# A minibinder against a galactanase, mutation by mutation

Look first at the surface this binder covers: a broad stretch of loops and helices, where aromatic side chains lie among charged ones. It belongs to an arabinogalactan endo-beta-1,4-galactanase from the Bacteroidota/Chlorobiota group.

Here is the target: MKKIILSSAFSLFIFLVSGCTKEENPIVDPPPKATRSFYMGFTPFPYDISNEAVDYVYNKLATDADIISHHFDDGVPWPEALSGSDFHINIMNDWQYRLSRTPASHKILLSVTPIRFFRDGLAPYKAEKGDLPLPAPWDTISFNHPDVKQAFLNYCVRIKNYFNPDFFVIGIEVNLLMIQAPGLWDEYLDLHQYVYQQLKILDPQLPILVSVTGMDLVEGYTNANHSQQMQVLDNIINFTDLCGVSLYPYLTGFLCDSIPSDMFEKIFSYLPKDKAICETGYAADSITVYEGTVVLNGSPQKQNQYLTLLMNKAEQYDLKFVVNFVLRDYDALWEDIGSPDDLNKVWKDTGIYDENGVARLAYQNWYFWLNKQVQPSN

And here is our starting binder, 63 residues with three helices: SFSYDNLKGDEEDKKYFRRFLKSGKLLQAMKSIALQPKEDGSVDPEKEEKFKKYVEKEFDYKI

This is the structural model for those sequences.
Amino acid sequence: MKKIILSSAFSLFIFLVSGCTKEENPIVDPPPKATRSFYMGFTPFPYDISNEAVDYVYNKLATDADIISHHFDDGVPWPEALSGSDFHINIMNDWQYRLSRTPASHKILLSVTPIRFFRDGLAPYKAEKGDLPLPAPWDTISFNHPDVKQAFLNYCVRIKNYFNPDFFVIGIEVNLLMIQAPGLWDEYLDLHQYVYQQLKILDPQLPILVSVTGMDLVEGYTNANHSQQMQVLDNIINFTDLCGVSLYPYLTGFLCDSIPSDMFEKIFSYLPKDKAICETGYAADSITVYEGTVVLNGSPQKQNQYLTLLMNKAEQYDLKFVVNFVLRDYDALWEDIGSPDDLNKVWKDTGIYDENGVARLAYQNWYFWLNKQVQPSN
Amino acid sequence: SFSYDNLKGDEEDKKYFRRFLKSGKLLQAMKSIALQPKEDGSVDPEKEEKFKKYVEKEFDYKI
């Protein structure tokens, strides 16, 4: 009944220890609990366009996460925010539903941005739906126009008071603006500085941050201009409480086969404040893009290797949180939007569950870390 | 605006998700893959024109 296989070195150690024990204090302390310093979570992104899929993801986030990311990247109700009038009922119903499905025990990462989805201009209008055309005069005014400053501040105040978040992103992937529309950077920076400073006055204990894409910070990882990316960081560092990072390593042509062991060291070397991963993922399947000419080589093994490295670095660098995009593969959603092209599926296989809801290899790694007791460093 | 308690699966919901999945980070990733600079830091003009057409077609967007 005893099938214990011990190494020769282990057996020798056991013999020596057993001969030296003294029983003057028989009470033995329990071993220390394993801990982690960071929160772990997901966006509530559904695997299909259905209420069943939404209910599924929120049910799983109750047990698979201790932070939920409410990520708003589809516009701002600019006129209503400026005037202090009511937002469209669809906006308020969405906020109510999200909050009602967020367990009281969970942390909230709230993310908003004044930058449009392509990172090249002012965020669109949001009312009955997102991505509406900007109404006049919003379609012609700058990021740092007094009305834009006031409207975005008012929006930030209303949404943060509604959700009461633990972390508040007010600019998503802001370094991409320097890539897509560098002539708008100074106007955006002026807006950001104003809103950041006002929010710190109003709510000094709420961590206010921006996120940046991590791959674009490292010279030679992408075609981003390194000097311009360093200018972004120099400009923004005093107007963010944390360095938020967006990180998808499989989306680079030279990293799709393997992740350099020093990737996090290189990225984090540019980030002199406390850090967090606002969004990340690694595809568990291969993806063909650019009219069939480029293959992004994903696999379950590469996904798990990435998550293993990420969790170890999250502990090593005292990250505040790590948020994965997505929870479950969205093959059903991709089919229901009409199987349109290879670009809509770039994120499809980043789930720790596959399209059938079956846990991947990376799920075991995620759950090993999740089961550690959270003990934040500060 | 997308609402989790009111998903109908209609064309407006589908349009939202098609656009949501094609963000500026994906545009930058595709640009970086497609437009590898030469040793002198310049990019081939024919590759730039091909990439612009690709972006118009696949992102419904002009650069």

Every structure and outcome here is computed, and none is measured. In each round we compare a variant with the parent, the best design so far.

## M30F

Binder Met30, in helix 2, rests against target Val289, Tyr290 and Leu343. Were the binder to take on M30F, the predicted result would be a loss of binding. The ring keeps Val289 and Leu343 but loses Tyr290, so a flexible chain probably fits better. We keep Met30.

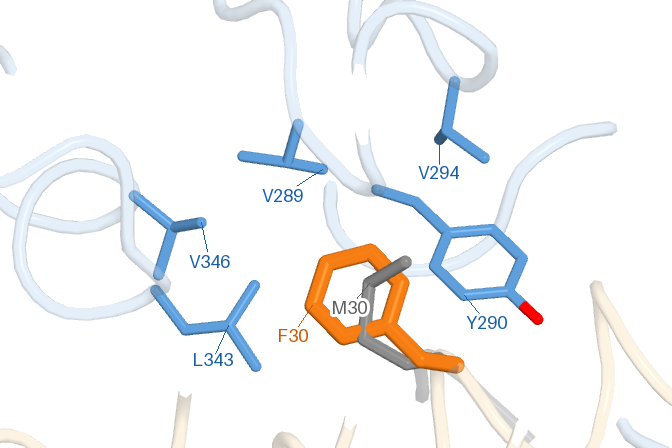
M30F near target Val289, Tyr290 and Leu343, with the old side chain gray, the new one orange and target residues blue. Dashes in these pictures mark polar contacts in a single prediction; the discussion ignores those that don't recur across predictions.

## S3F

Binder Ser3, in the N-terminal loop, only grazes target Asn93 and Asp94. If S3F is introduced, binding is predicted to improve. Phe3 reaches target Asn90, Ile91, Asp94, Lys126, Glu128 and Lys129, probably covering surface that serine is too small to use. S3F joins the parent.

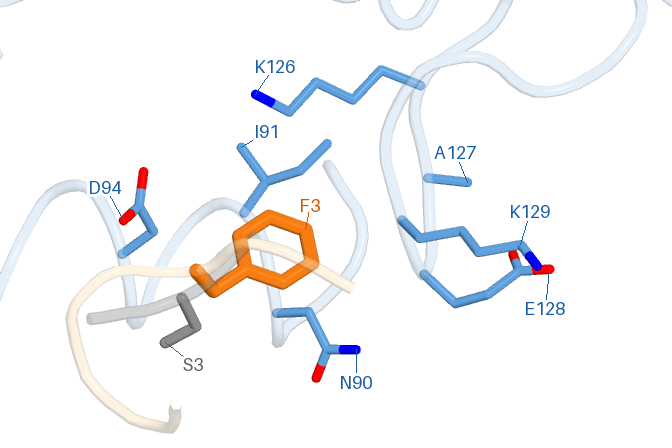
S3F with target Asn90, Ile91, Asp94 and Lys126 through Lys129.

## K47R

Binder Lys47, in helix 3, has no lasting hold on the target. Under K47R, predicted affinity moves downward. Arginine finds no steady partner either, and binder Leu21 loses its backbone hydrogen bond to target Trp347. The local contacts don't explain why. Lys47 stays.

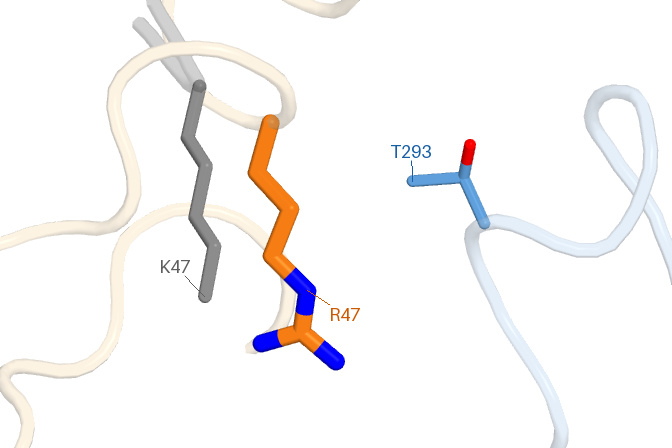
K47R near target Thr293, with the old binder laid onto the new pose.

## Y4F

Binder Tyr4 nestles among target Pro44, Val54, Tyr58, Tyr97 and Arg98, hydrogen bonding to the Pro44 backbone. With Y4F, the expected result is a loss of binding. The ring keeps its neighbors, but the bond to Pro44 goes with the hydroxyl, which is the likely cost. We keep tyrosine.

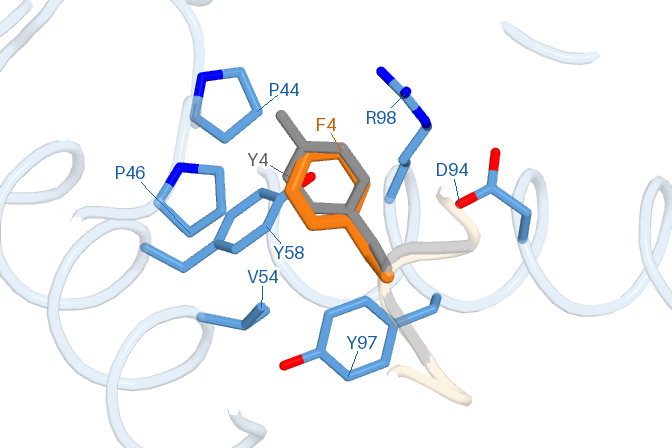
Y4F among target Pro44, Val54, Tyr58, Tyr97 and Arg98.

## P37L + K47R

Neither binder Pro37, in the loop after helix 2, nor Lys47 touches the target steadily. If both mutations are introduced, binding is predicted to weaken sharply. The new side chains make no steady contact, and binder Phe3 loses target Lys126 and Glu128. The drop exceeds that of K47R alone, suggesting that P37L contributes. Neither is kept.

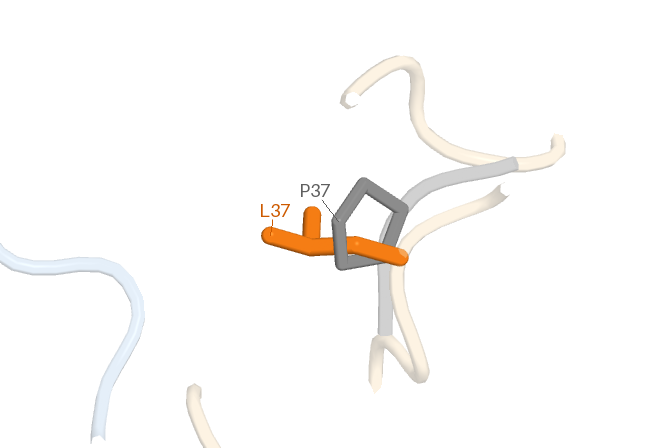
P37L, with the old binder laid onto the new pose and no target residue close enough to draw.

## S23N + G24A

Binder Ser23, just before helix 2, brushes target Phe117 and Trp347, while Gly24 makes a backbone hydrogen bond with Phe117. Under this pair, computed affinity moves upward. Asn23 settles against Phe117, and Ala24 trades the hydrogen bond for packing on target Phe118 and Arg119. Alanine may also steady the helix, though we can't divide the credit. Both join S3F in the parent.

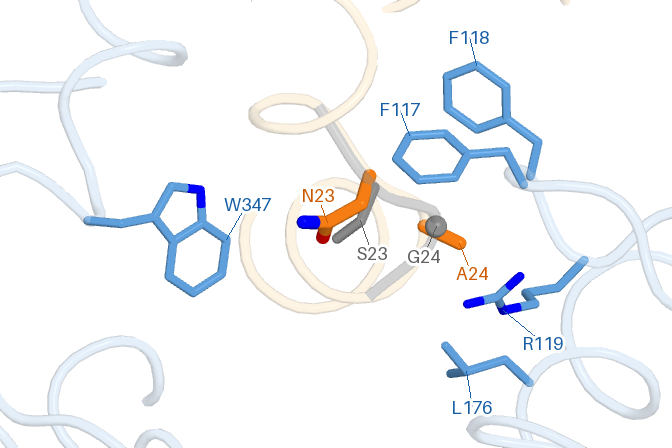
S23N + G24A beside target Phe117, Phe118, Arg119 and Trp347.

## P37L

Binder Pro37 still has no steady target contact. Were it alone to become leucine, the predicted result would be a large loss of binding. Leu37 finds no partner, while binder Phe20 loses target Phe325, and binder Leu21 loses target Tyr330 and its bond to Trp347. Perhaps proline's rigidity holds the binder in shape. It stays.

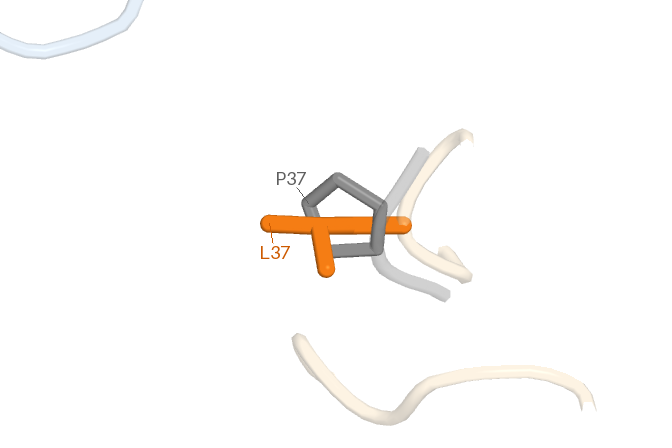
P37L, with no target residue close enough to draw.

## F17L

Binder Phe17, in helix 1, lies on target Phe45, Ile49 and Leu333. If F17L is introduced, binding is expected to weaken. Leucine keeps Ile49 and picks up Ile337, but loses Phe45 and Leu333. This greasy patch seems to need the larger ring, and we retain it.

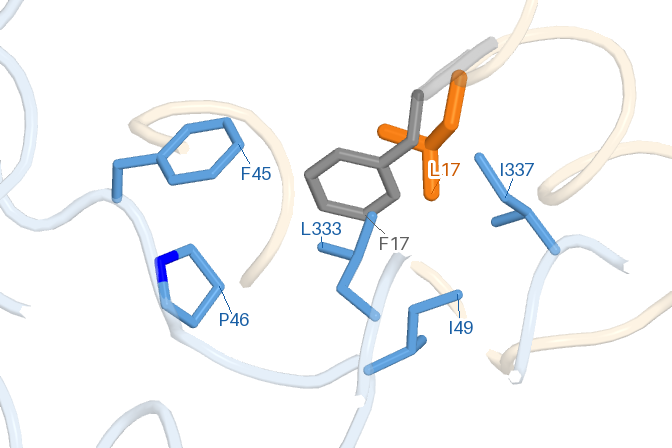
F17L among target Phe45, Ile49, Leu333 and Ile337.

## R19K + L35F

Binder Arg19, in helix 1, leans on target Phe117, while the binder's loop residue Leu35 has no steady contact. Under these mutations, predicted affinity falls steeply. Lys19 leaves Phe117 for a salt bridge with target Asp131, and Phe35 skims target Asn223. Binder Lys22 also loses its salt bridge to target Asp341. Either mutation could be responsible, and both are dropped.

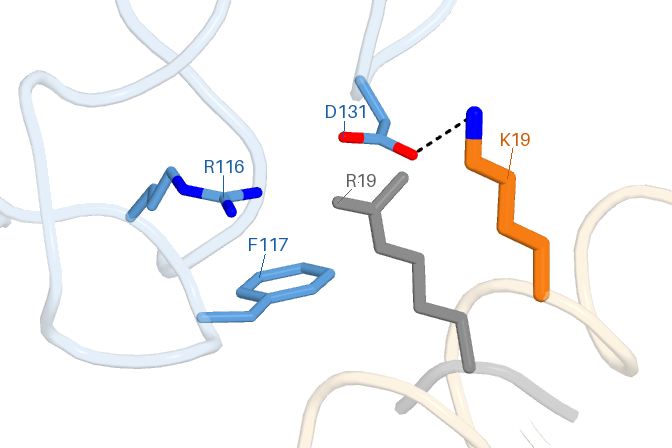
R19K near target Arg116, Phe117 and Asp131.

## G9N + Y16W

Binder Gly9, in the loop before helix 1, grazes target Ile49, and binder Tyr16 brushes target Asp74 and Asp131. Were the binder to take on both mutations, the modelled result would be little change in binding. Asn9 packs against Ile49 and hydrogen bonds to target Asp336, while Trp16 bonds to Asp131. These bonds may merely replace bonds to water. The parent stands.

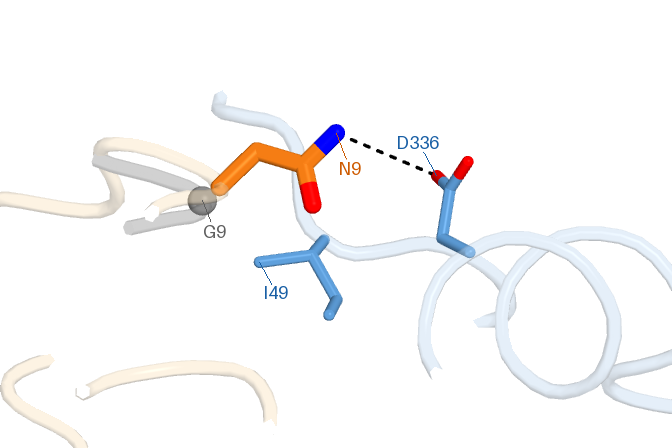
G9N beside target Ile49 and Asp336.

## G9N + L27F

Again binder Gly9 lies near target Ile49, while binder Leu27, in helix 2, lightly touches target Phe118 and Gln180. If this pair is introduced, binding is predicted to stay about the same. Asn9 bonds to Asp336, and Phe27 sits more firmly on both its neighbors. Losing the Lys22 salt bridge to target Asp341 may offset that. We keep neither.

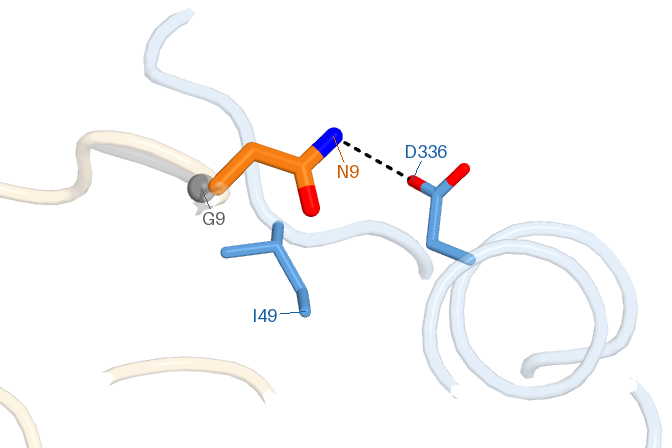
G9N with target Ile49 and Asp336.

## K47R + Y61R

Binder Lys47 has no steady partner, but Tyr61, near the C-terminus, rests on target Phe118 and Asp120 and hydrogen bonds to the latter. Under this pair, computed affinity moves downward. Arg47 skims target Tyr290. Arg61 forms a salt bridge with Asp120 but approaches the positive charge of target Arg116. Repulsion may matter, yet K47R alone lowered the prediction earlier, so we can't pin this on Y61R. Both are dropped.

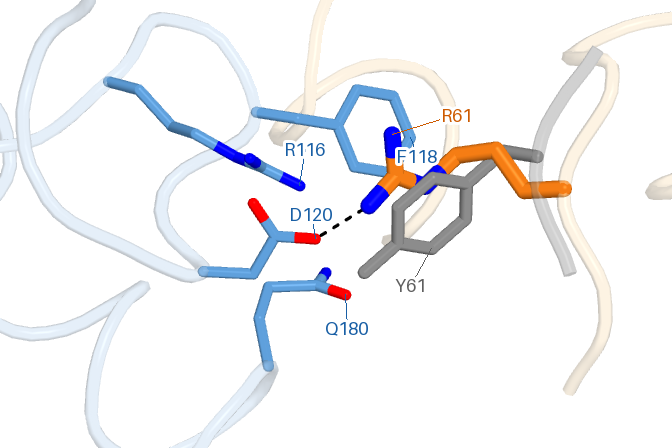
Y61R near target Arg116, Phe118 and Asp120.

## G9N

Now only binder Gly9, just touching target Ile49, changes. With G9N, the expected result is essentially unchanged binding. The hydrogen bond to target Asp336 returns, and binder Lys22 swaps target Asp341 for Asp342. As in both pairings, the new bond brings no evident gain, perhaps because water serves as well. Glycine stays.

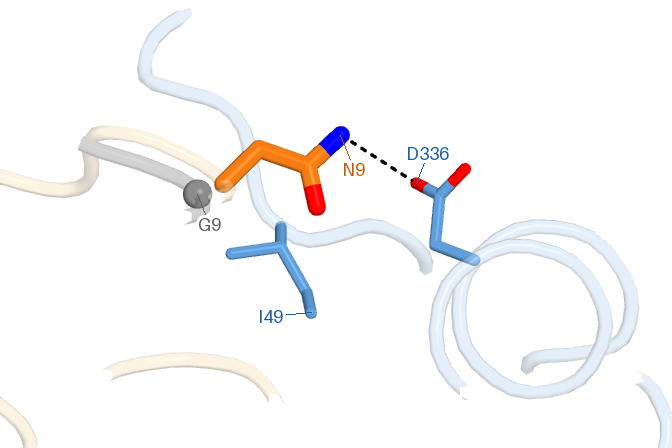
G9N next to target Ile49 and Asp336.

## D5Q + L27M

Binder Asp5 lies against target Asn93 and Tyr97, near the like-charged Asp94, and binder Leu27 brushes target Phe118 and Gln180. If these mutations are introduced, predicted binding stays about level. Gln5 removes the charge conflict and packs against Asp94, while Met27 rests on Phe118. Binder Lys14 loses a hydrogen bond to the target's Asp336 backbone, so small effects may cancel. Neither is kept.

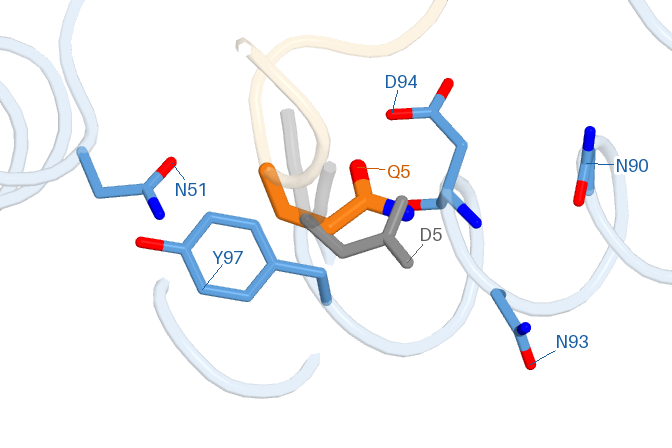
D5Q near target Asn93, Asp94 and Tyr97.

## What this target wants

Our best design carries S3F + S23N + G24A. It is predicted to bind better than the start, with a confidently modelled interface.

Its sequence is: SFFYDNLKGDEEDKKYFRRFLKNAKLLQAMKSIALQPKEDGSVDPEKEEKFKKYVEKEFDYKI

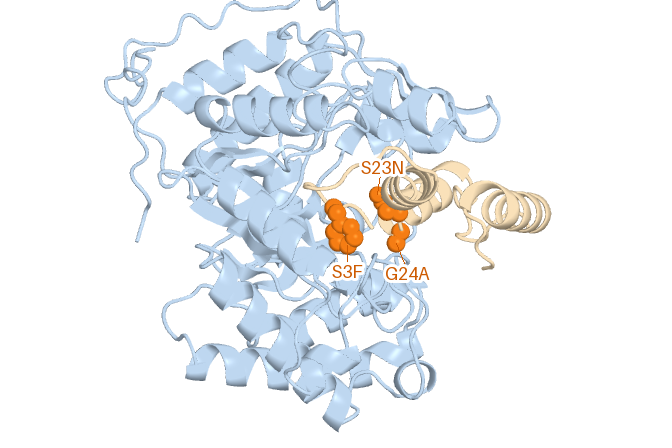
The final complex, target pale blue and binder pale orange, with side chains that differ from the start as orange spheres.

The predictions favor aromatic anchors on the binder: Phe3 by target Ile91 and Lys126, Tyr4 with its hydroxyl on the target's Pro44 backbone, and Phe17 on target Phe45 and Leu333. They also favor flexible Met30 against target Tyr290, and the pair of polar Asn23 and small Ala24 along target Phe117 through Arg119.

Other modelled contacts go untested by mutation. Binder Phe20, Leu21 and Leu26 cover hydrophobic surface, including target Phe45 and Trp347, and positively charged binder Lys25 pairs with target Glu173 and Glu279.

Binder positions 5, 9, 16 and 27 appear tolerant of the changes tried. The predictions argue against trimming the anchors at 4 and 17, placing phenylalanine at 30, or combining R19K + L35F. And they favor keeping Pro37 and Lys47, although neither holds the target directly.